# Mutating a nanobody against an AMP-binding enzyme

The target was an AMP-binding enzyme from Enterobacterales.

Target sequence, possibly a single domain: EAGEIEARLLQCHGVQGAVVIAREDSPGDTRLVAYLCARPEAELHPAALRQQLAGYLADYMIPSAFVTLDALPLTPNGKLDRQA

Starting nanobody, numbered sequentially along its chain: EVQLVESGGGLVQPGGSLRLSCAASGRTFSLIIMAWFRQAPGQEREFVAGILLELNSPLYADSVRGRFTNSRDNSKNTLYLQMNSLRAEDTAVYYCAALDPRNSGNPKSASDMAYWGQGTLVTVSS

Structure prediction before any mutation:
């Protein structure tokens, strides 16, 4: 589940925020994209993040791409602005 | 593989408006970010605007915020950049770029982009 992946990402070093979006272009073809923002002065490294996640998550739960943002897109009320 | 084709560049007076188009073709369903970059003579490419496709969330450089607007066609294969209140310093070659899910990266980083268009020249001059 995306929530479990997001929780594990938040435990990774330097991750201030994480949102995971699951995408299915056809049955059985699921892609996970993680949108991350780093803590101040931190650098996020996708390979290191994948290795950290591999210790806790099955291979299919590990995001295929990590997008690094200055801030996560949130609504005025603080909820994540998602297009599901 | 994805091909990106820009159009809509041209000569416009200061204060004028121009609309750029970026048509994407090929394996476009896999794209996660589309963005506009620009390069003025003697300068490096700089981020202008972009969109996080799955989140439908626009991003703008501070220098263009409030003047430029991203939008998408119904097809979602075409990204538009509406440029209003144009200034001389907006003169540049504008490039469309994209990131797919096999690449990690920062949407504001030119070096992280997987695909690039050929560029379209925008000249703002009286």
């Amino acid at each position: 589940e995306a929530g479990e992946i997001e929780a594990r990402l938040l435990q990774c070093h330097g991750v201030q925020g994480a949102v995971v979006i699951a995408r299915e272009d056809s049955p059985g073809d699921t892609r996970l994209v993680a949108y991350l923002c780093a803590r101040p002065e931190a650098e996020l490294h996708p390979a290191a993040l994948r290795q950290q996640l591999a210790g806790y998550l099955a291979d299919y739960m590990i995001p295929s791409a990590f997008v690094t943002l200055d801030a996560l897109p949130l609504t005025p009320n603080g909820k994540l602005d998602r297009q599901a | 593989e994805v091909q990106l084709v820009e159009s809509g560049g041209g000569l416009v007076q200061p204060g004028g408006s121009l609309r750029l188009s970026c048509a994407a073709s090929g394996r476009t369903f896999s794209l996660i970010i589309m963005a506009w970059f620009r390069q003025a003579p003697g300068q490096e490419r700089e981020f202008v605007a972009g969109i996080l496709l799955e989140l439908n969330s626009p991003l703008y450089a501070d220098s263009v915020r409030g003047r430029f607007t991203n939008s998408r066609d119904n097809s979602k294969n075409t990204l538009y950049l509406q440029m209003n209140s144009l200034r001389a310093e907006d003169t540049a070659v504008y490039y469309c770029a994209a990131l797919d899910p096999r690449n990690s990266g920062n949407p504001k980083s030119a070096s992280d982009m997987a695909y690039w268009g050929q560029g379209t020249l925008v000249t703002v001059s009286s």

All structures and outcomes here were computed, and none was confirmed by experiment.

1. The mutant combining E54→S, L55→N and G105→Q was predicted to bind far worse than the starting nanobody. Binder E54 had formed a salt bridge with target R23, L55 had rested against target I21, Y35 and P73, and G105 had made backbone hydrogen bonds with target F66 and T68. The mutant could not be placed reliably, so the start remained the running best.

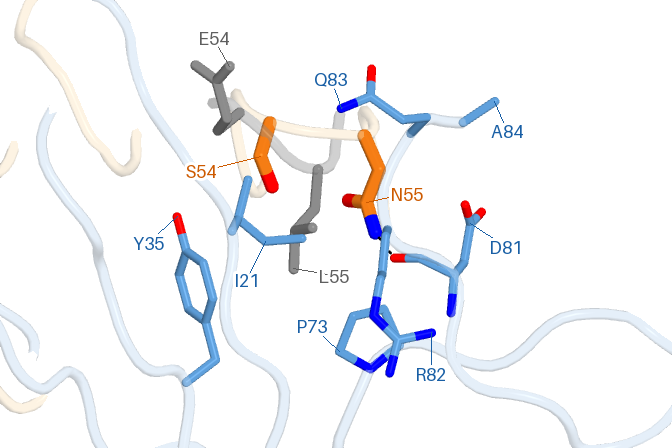
L55→N and E54→S near target I21, Y35 and P73, with old side chains gray, new ones orange and target residues blue. In every panel, a dashed line is a polar contact in that particular model; the text counts only contacts that most of the models share.

2. With P101→S alone, predicted affinity was far higher. The CDR3 proline had leaned on target R31. Serine kept its backbone hydrogen bond to target S64 and added a hydrogen bond to target D25, while binder R102 settled against R31. Offering a hydroxyl to the aspartate, which proline cannot do, plausibly explained the gain. This became the running best.

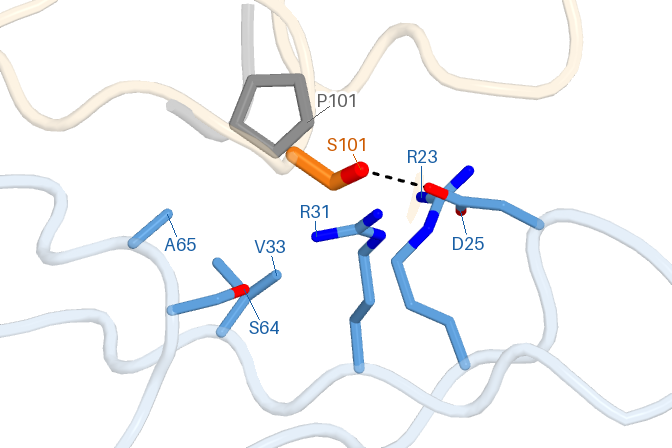
P101→S among target D25, R31 and S64.

3. Together, I32→L, S101→N and K108→Y were predicted to be severely damaging. Binder I32 had touched target R23 and V33, S101 had bonded to target D25, and K108 had paired its charge with target D70. Tyrosine cannot form that salt bridge, but no dependable complex emerged to show what had given way.

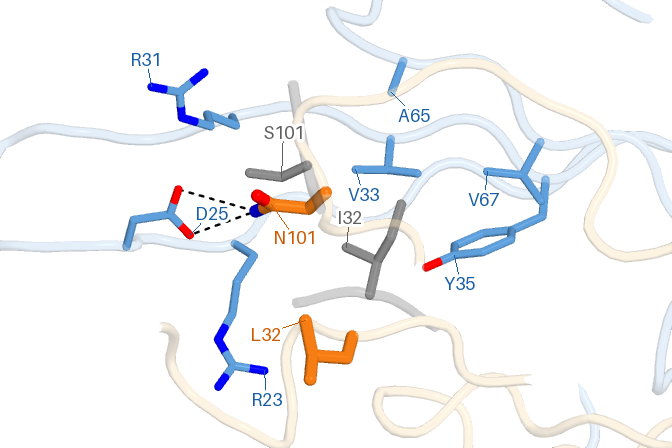
S101→N and I32→L near target R23, D25 and V33.

4. R102→G left predicted affinity about the same and was not kept. Removing the side chain gave up most of its contact with target R31, while binder S104 gained a hydrogen bond to target R50. The binder's arginine appeared dispensable, perhaps because contact between two positive side chains offers little.

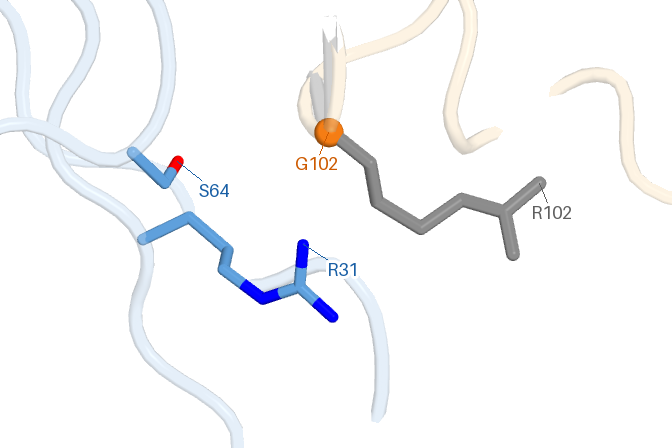
R102→G beside target R31 and S64.

5. L52→A, in CDR2, was predicted to be tolerated, leaving the running best unchanged. Leucine had lain against target L69, which alanine only grazed. New contacts from binder E54 to target Y35 and from binder S101 to target R23 may have offset the lost hydrophobic surface.

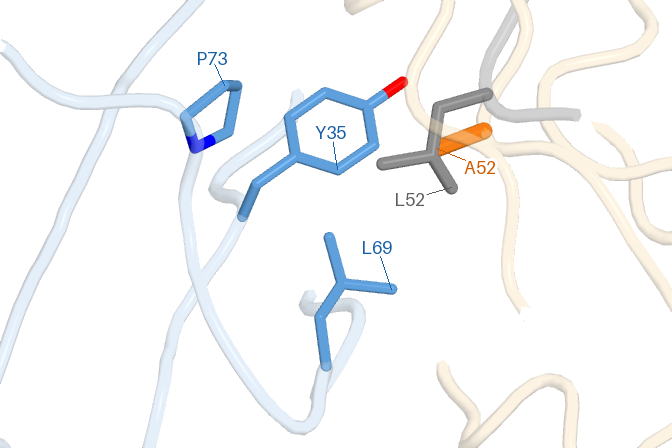
L52→A near target Y35, L69 and P73.

6. Predicted affinity was far lower with E54→I, S104→P and G105→K, and the binding geometry was uncertain. Isoleucine removed the charge facing target R23. The other mutations altered the CDR3 stretch that had hydrogen-bonded to the backbone of target F66 and T68, where a rigid proline and the loss of glycine could have distorted the loop.

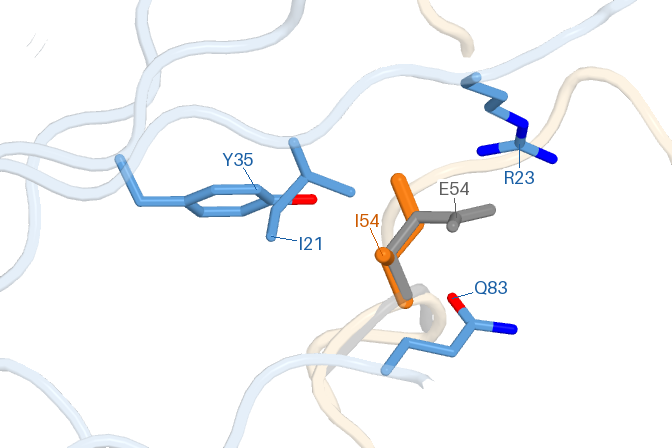
E54→I near target I21, R23 and Y35.

7. The mutant carrying L31→F, L55→I and G105→A was predicted to bind worse. Binder residue 31 lost its backbone hydrogen bond to target R23, and residue 55 moved from target I21, Y35 and P73 to L80 and R82. A105 preserved the backbone bonds to target F66 and T68, suggesting that the cost lay with the other mutations.

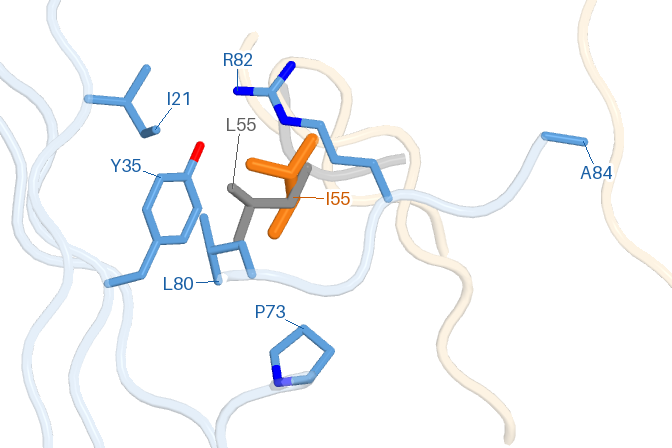
L55→I among target I21, Y35, P73, L80 and R82.

8. S101→P, S104→V and N106→Y were predicted to be highly damaging as a set. Proline traded bonds to target D25 and S64 for contacts with R31 and A65. Valine, lacking a hydroxyl, stayed against target P46 but lost F66. Tyrosine reached target T68 and D70, apparently without making up the difference.

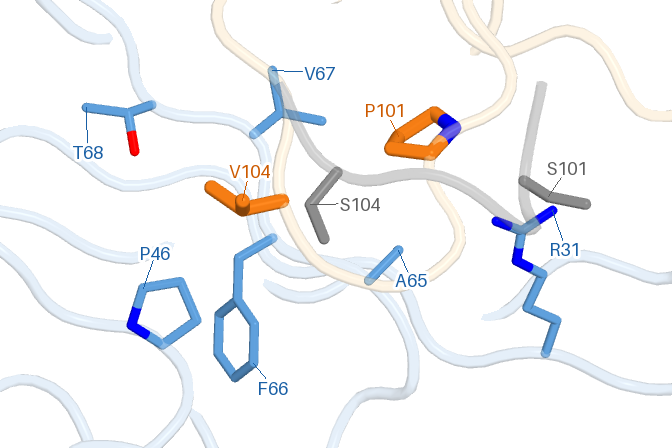
S101→P and S104→V near target R31, P46 and F66, with the old binder laid onto the new pose.

9. Combining I32→R, E54→W and S57→M gave much lower predicted affinity. Binder R32 still met target V33, and M57 still met target P73. Tryptophan covered target I21, R23 and V33 but formed no salt bridge. Removing an acid while adding a positive charge may have suited the surroundings of R23 poorly.

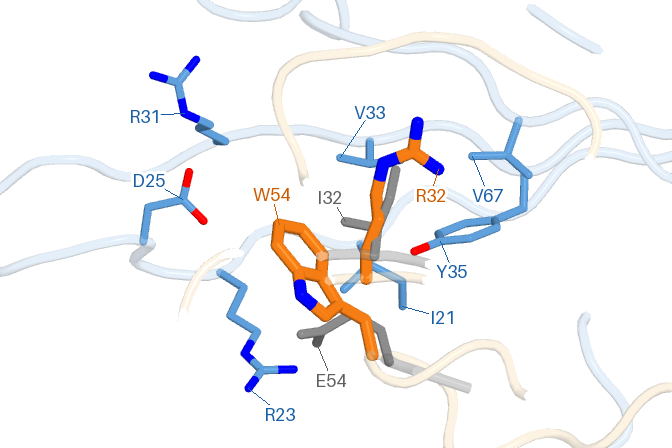
E54→W and I32→R near target I21, R23 and V33.

10. With I32→L, L55→Y and P107→L, the nanobody was predicted to bind far worse. The original side chains had fitted against largely hydrophobic target surface, including V33, I21, V67 and L69. Their shapes may have mattered, but the modelled complex was too uncertain to tell.

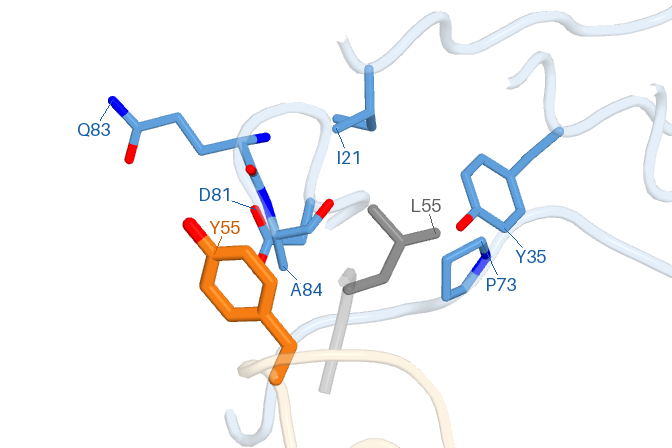
L55→Y near target I21, Y35 and P73, with the mutant laid onto the earlier design's pose.

11. S57→L made no appreciable difference to predicted affinity and was dropped. Leucine touched target P73 as serine had, while binder L55 lost its own contact with that proline. The larger side chain seemed merely to redistribute the packing.

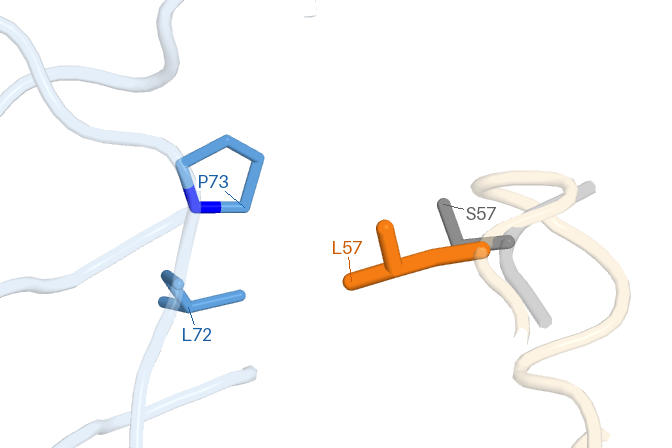
S57→L beside target L72 and P73.

12. E54→Y was predicted to be tolerated, though it was not adopted. The salt bridge to target R23 disappeared, as did contacts from binder F29 and I32 to that arginine. In exchange, Y54 reached target V33 and hydrogen-bonded to target D25 and, through backbone, to R23. These additions probably compensated for the missing charge.

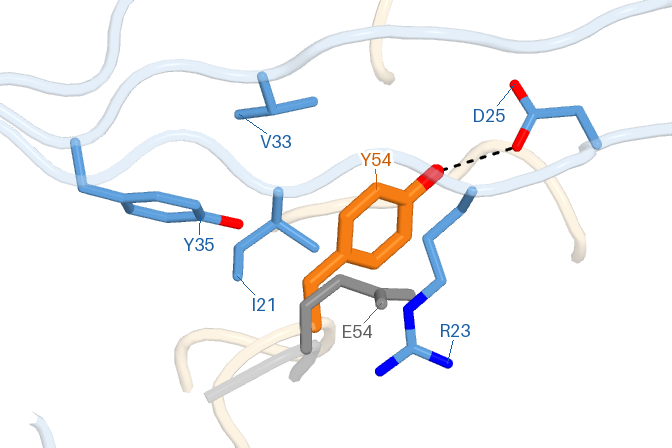
E54→Y among target I21, R23, D25 and V33.

13. For I33→D, L52→T and L55→I, predicted affinity was far lower, and no trustworthy arrangement was found. Binder I33 had covered target V67, L52 had covered target L69, and L55 had sat by target I21 and Y35. Burying a charge against valine is costly, making aspartate a plausible, though unisolated, cause.

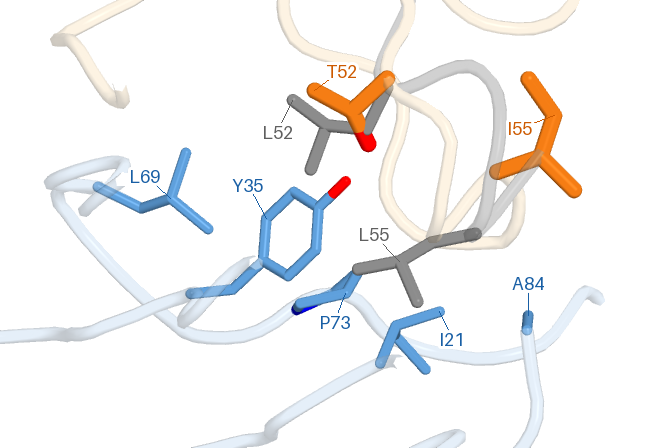
L55→I and L52→T near target Y35, L69 and P73, with the mutant laid onto the earlier design's pose.

14. The mutant with S57→Y, S101→P and M113→F was predicted to bind about as well as the running best, which stayed. Proline lost the bonds to target D25 and S64, and binder residue 113 made no lasting contact. In CDR2, Y57 added target D81, E54 switched its salt bridge to target R82, and L55 exchanged target I21 for L80. This rearrangement may have balanced the loss of serine.

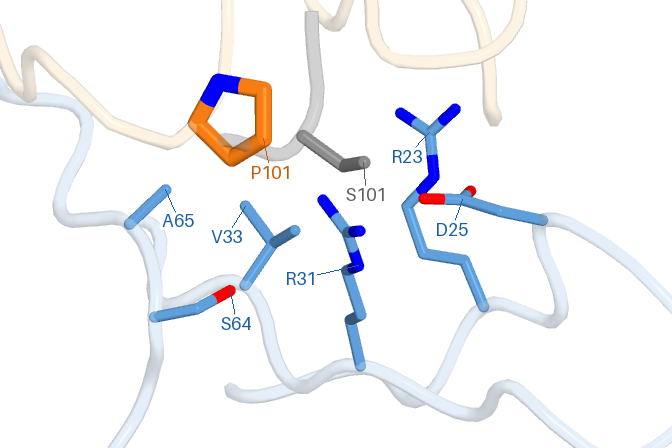
S101→P near target D25, R31, S64 and A65.

15. F29→S, I32→T and E54→D were jointly predicted to be advantageous, giving a new running best. S29 added a hydrogen bond to the backbone of target D25, and T32 retained contact with target R23 and V33. The shorter acid, D54, kept the salt bridge to R23 and also bonded to target Y35. The added polar contacts probably helped, although no mutation was tested separately.

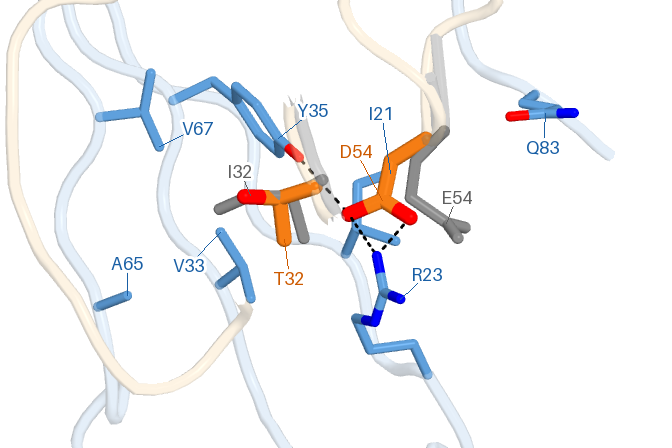
E54→D and I32→T among target R23, V33 and Y35.

16. On this background, S57→L was predicted to be neutral and was not retained. Leucine again took over serine's contact with target P73 as binder L55 lost its own. Binder L52 gained target Y35, while binder S101 drew away from target R31.

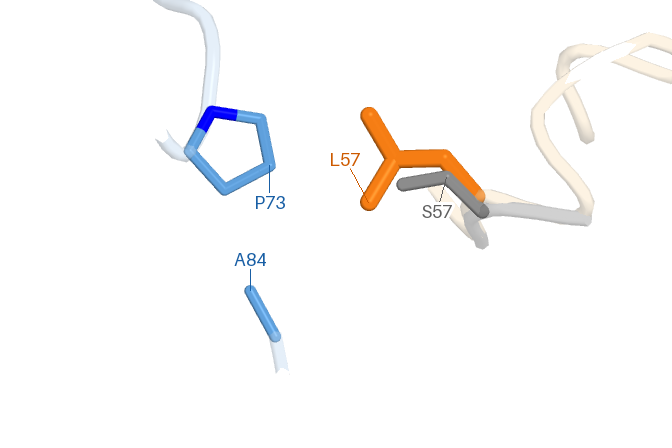
S57→L beside target P73 and A84.

17. Predicted affinity was higher with L52→A, R102→G and N103→T, and all were carried forward. Glycine removed a positive charge near target R31. Alanine loosened contact with target L69, which binder L59 now met, and binder L55 gained target L80. T103, like asparagine, only brushed target A65. Reduced repulsion and repacking may have contributed, but the first two mutations had each been neutral earlier, so the source of the gain remained unclear.

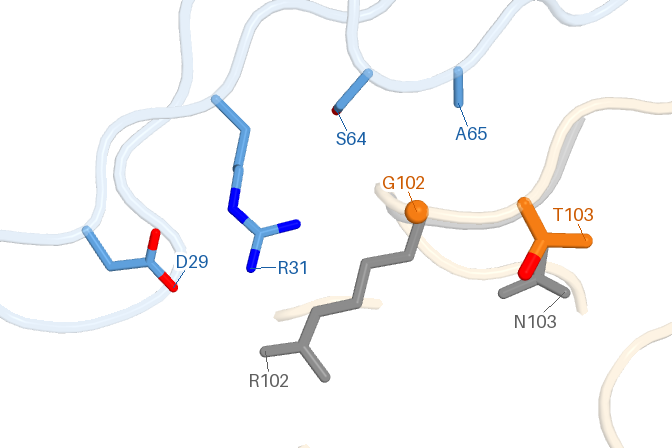
R102→G and N103→T near target R31, S64 and A65.

18. Adding S30→W, A52→Y and K108→Y produced a mutant predicted to bind far worse. W30 touched target D25, and Y52 spread across target Y35 and V67 through D70. However, Y108 replaced the salt bridge to D70 with a hydrogen bond, binder L55 lost target P73 and L80, and binder L59 lost target L69. The bulky rings may have displaced more valuable contacts than they made.

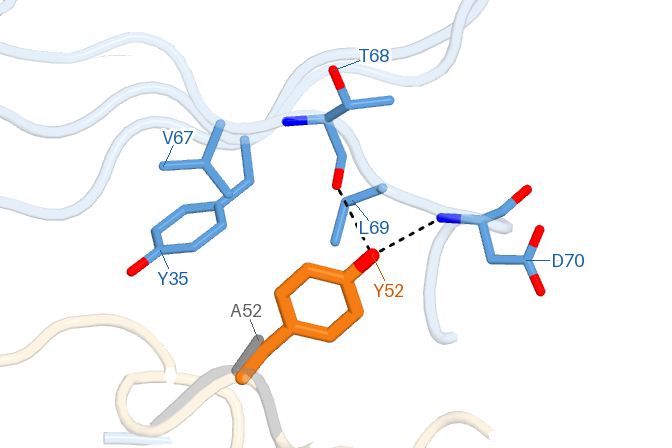
A52→Y among target Y35, V67, T68, L69 and D70.

19. S30→L, T32→A and P107→Y were predicted to be strongly damaging and were discarded. L30 lost the backbone bond to target R23, and A32 no longer reached target V33. Y107 gained hydrogen bonds to target T68 and D70, but binder S101 left target D25, R31 and S64 for R23, suggesting that CDR3 had shifted.

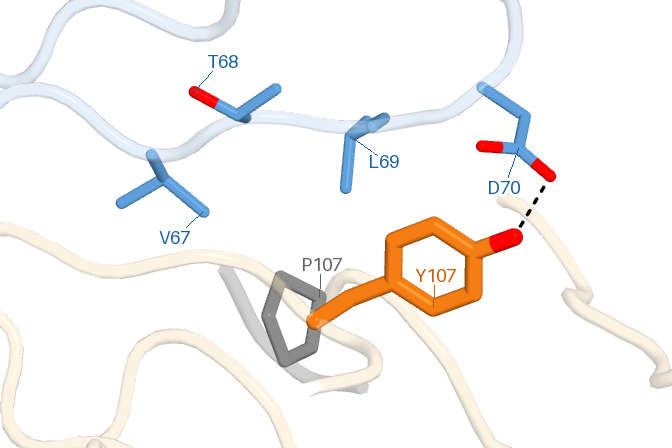
P107→Y beside target V67, T68, L69 and D70.

The best design overall was mutant 17, carrying F29→S, I32→T, L52→A, E54→D, P101→S, R102→G and N103→T. Its interface was modelled with confidence, and it was predicted to bind far better than the start.

Final sequence: EVQLVESGGGLVQPGGSLRLSCAASGRTSSLTIMAWFRQAPGQEREFVAGIALDLNSPLYADSVRGRFTNSRDNSKNTLYLQMNSLRAEDTAVYYCAALDSGTSGNPKSASDMAYWGQGTLVTVSS

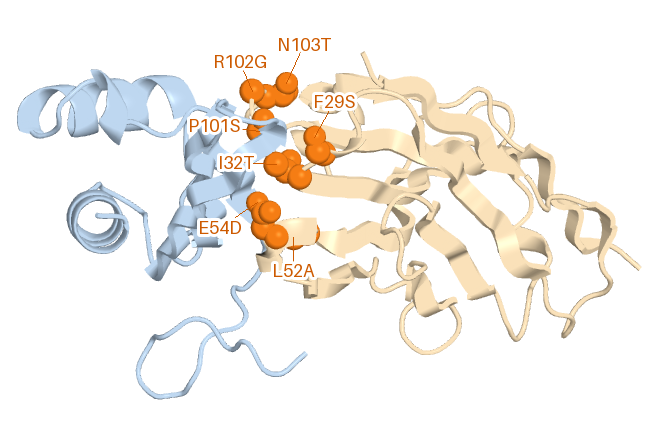
The final complex, with the target pale blue, the binder pale orange and side chains differing from the start as orange spheres.

Around target R23 and D25, the predictions favored compact polar residues. Binder positions 29 to 31 made backbone hydrogen bonds to R23, and serine at 101, bonded to D25, gave the only gain traced to a single mutation. An acid at binder position 54 paired with R23, although tyrosine was a workable substitute. The hydrophobic target surface was served by modest binder side chains: T32 against V33, I33 against V67, L55 against I21, Y35, P73 and L80, and L59 and P107 against L69. The favored designs also kept binder S104 and G105 bonded to the target backbone at F66 and T68, and binder K108 opposite target D70.

The predictions gave no reward for leucine at binder position 57 or arginine at 102. They disfavored combinations that put a charge against target V67, replaced binder L55, S104, P107 or K108, or crowded position 52 with an aromatic ring. Because those mutations came in groups, each is a risk to avoid whose individual cost remains unknown.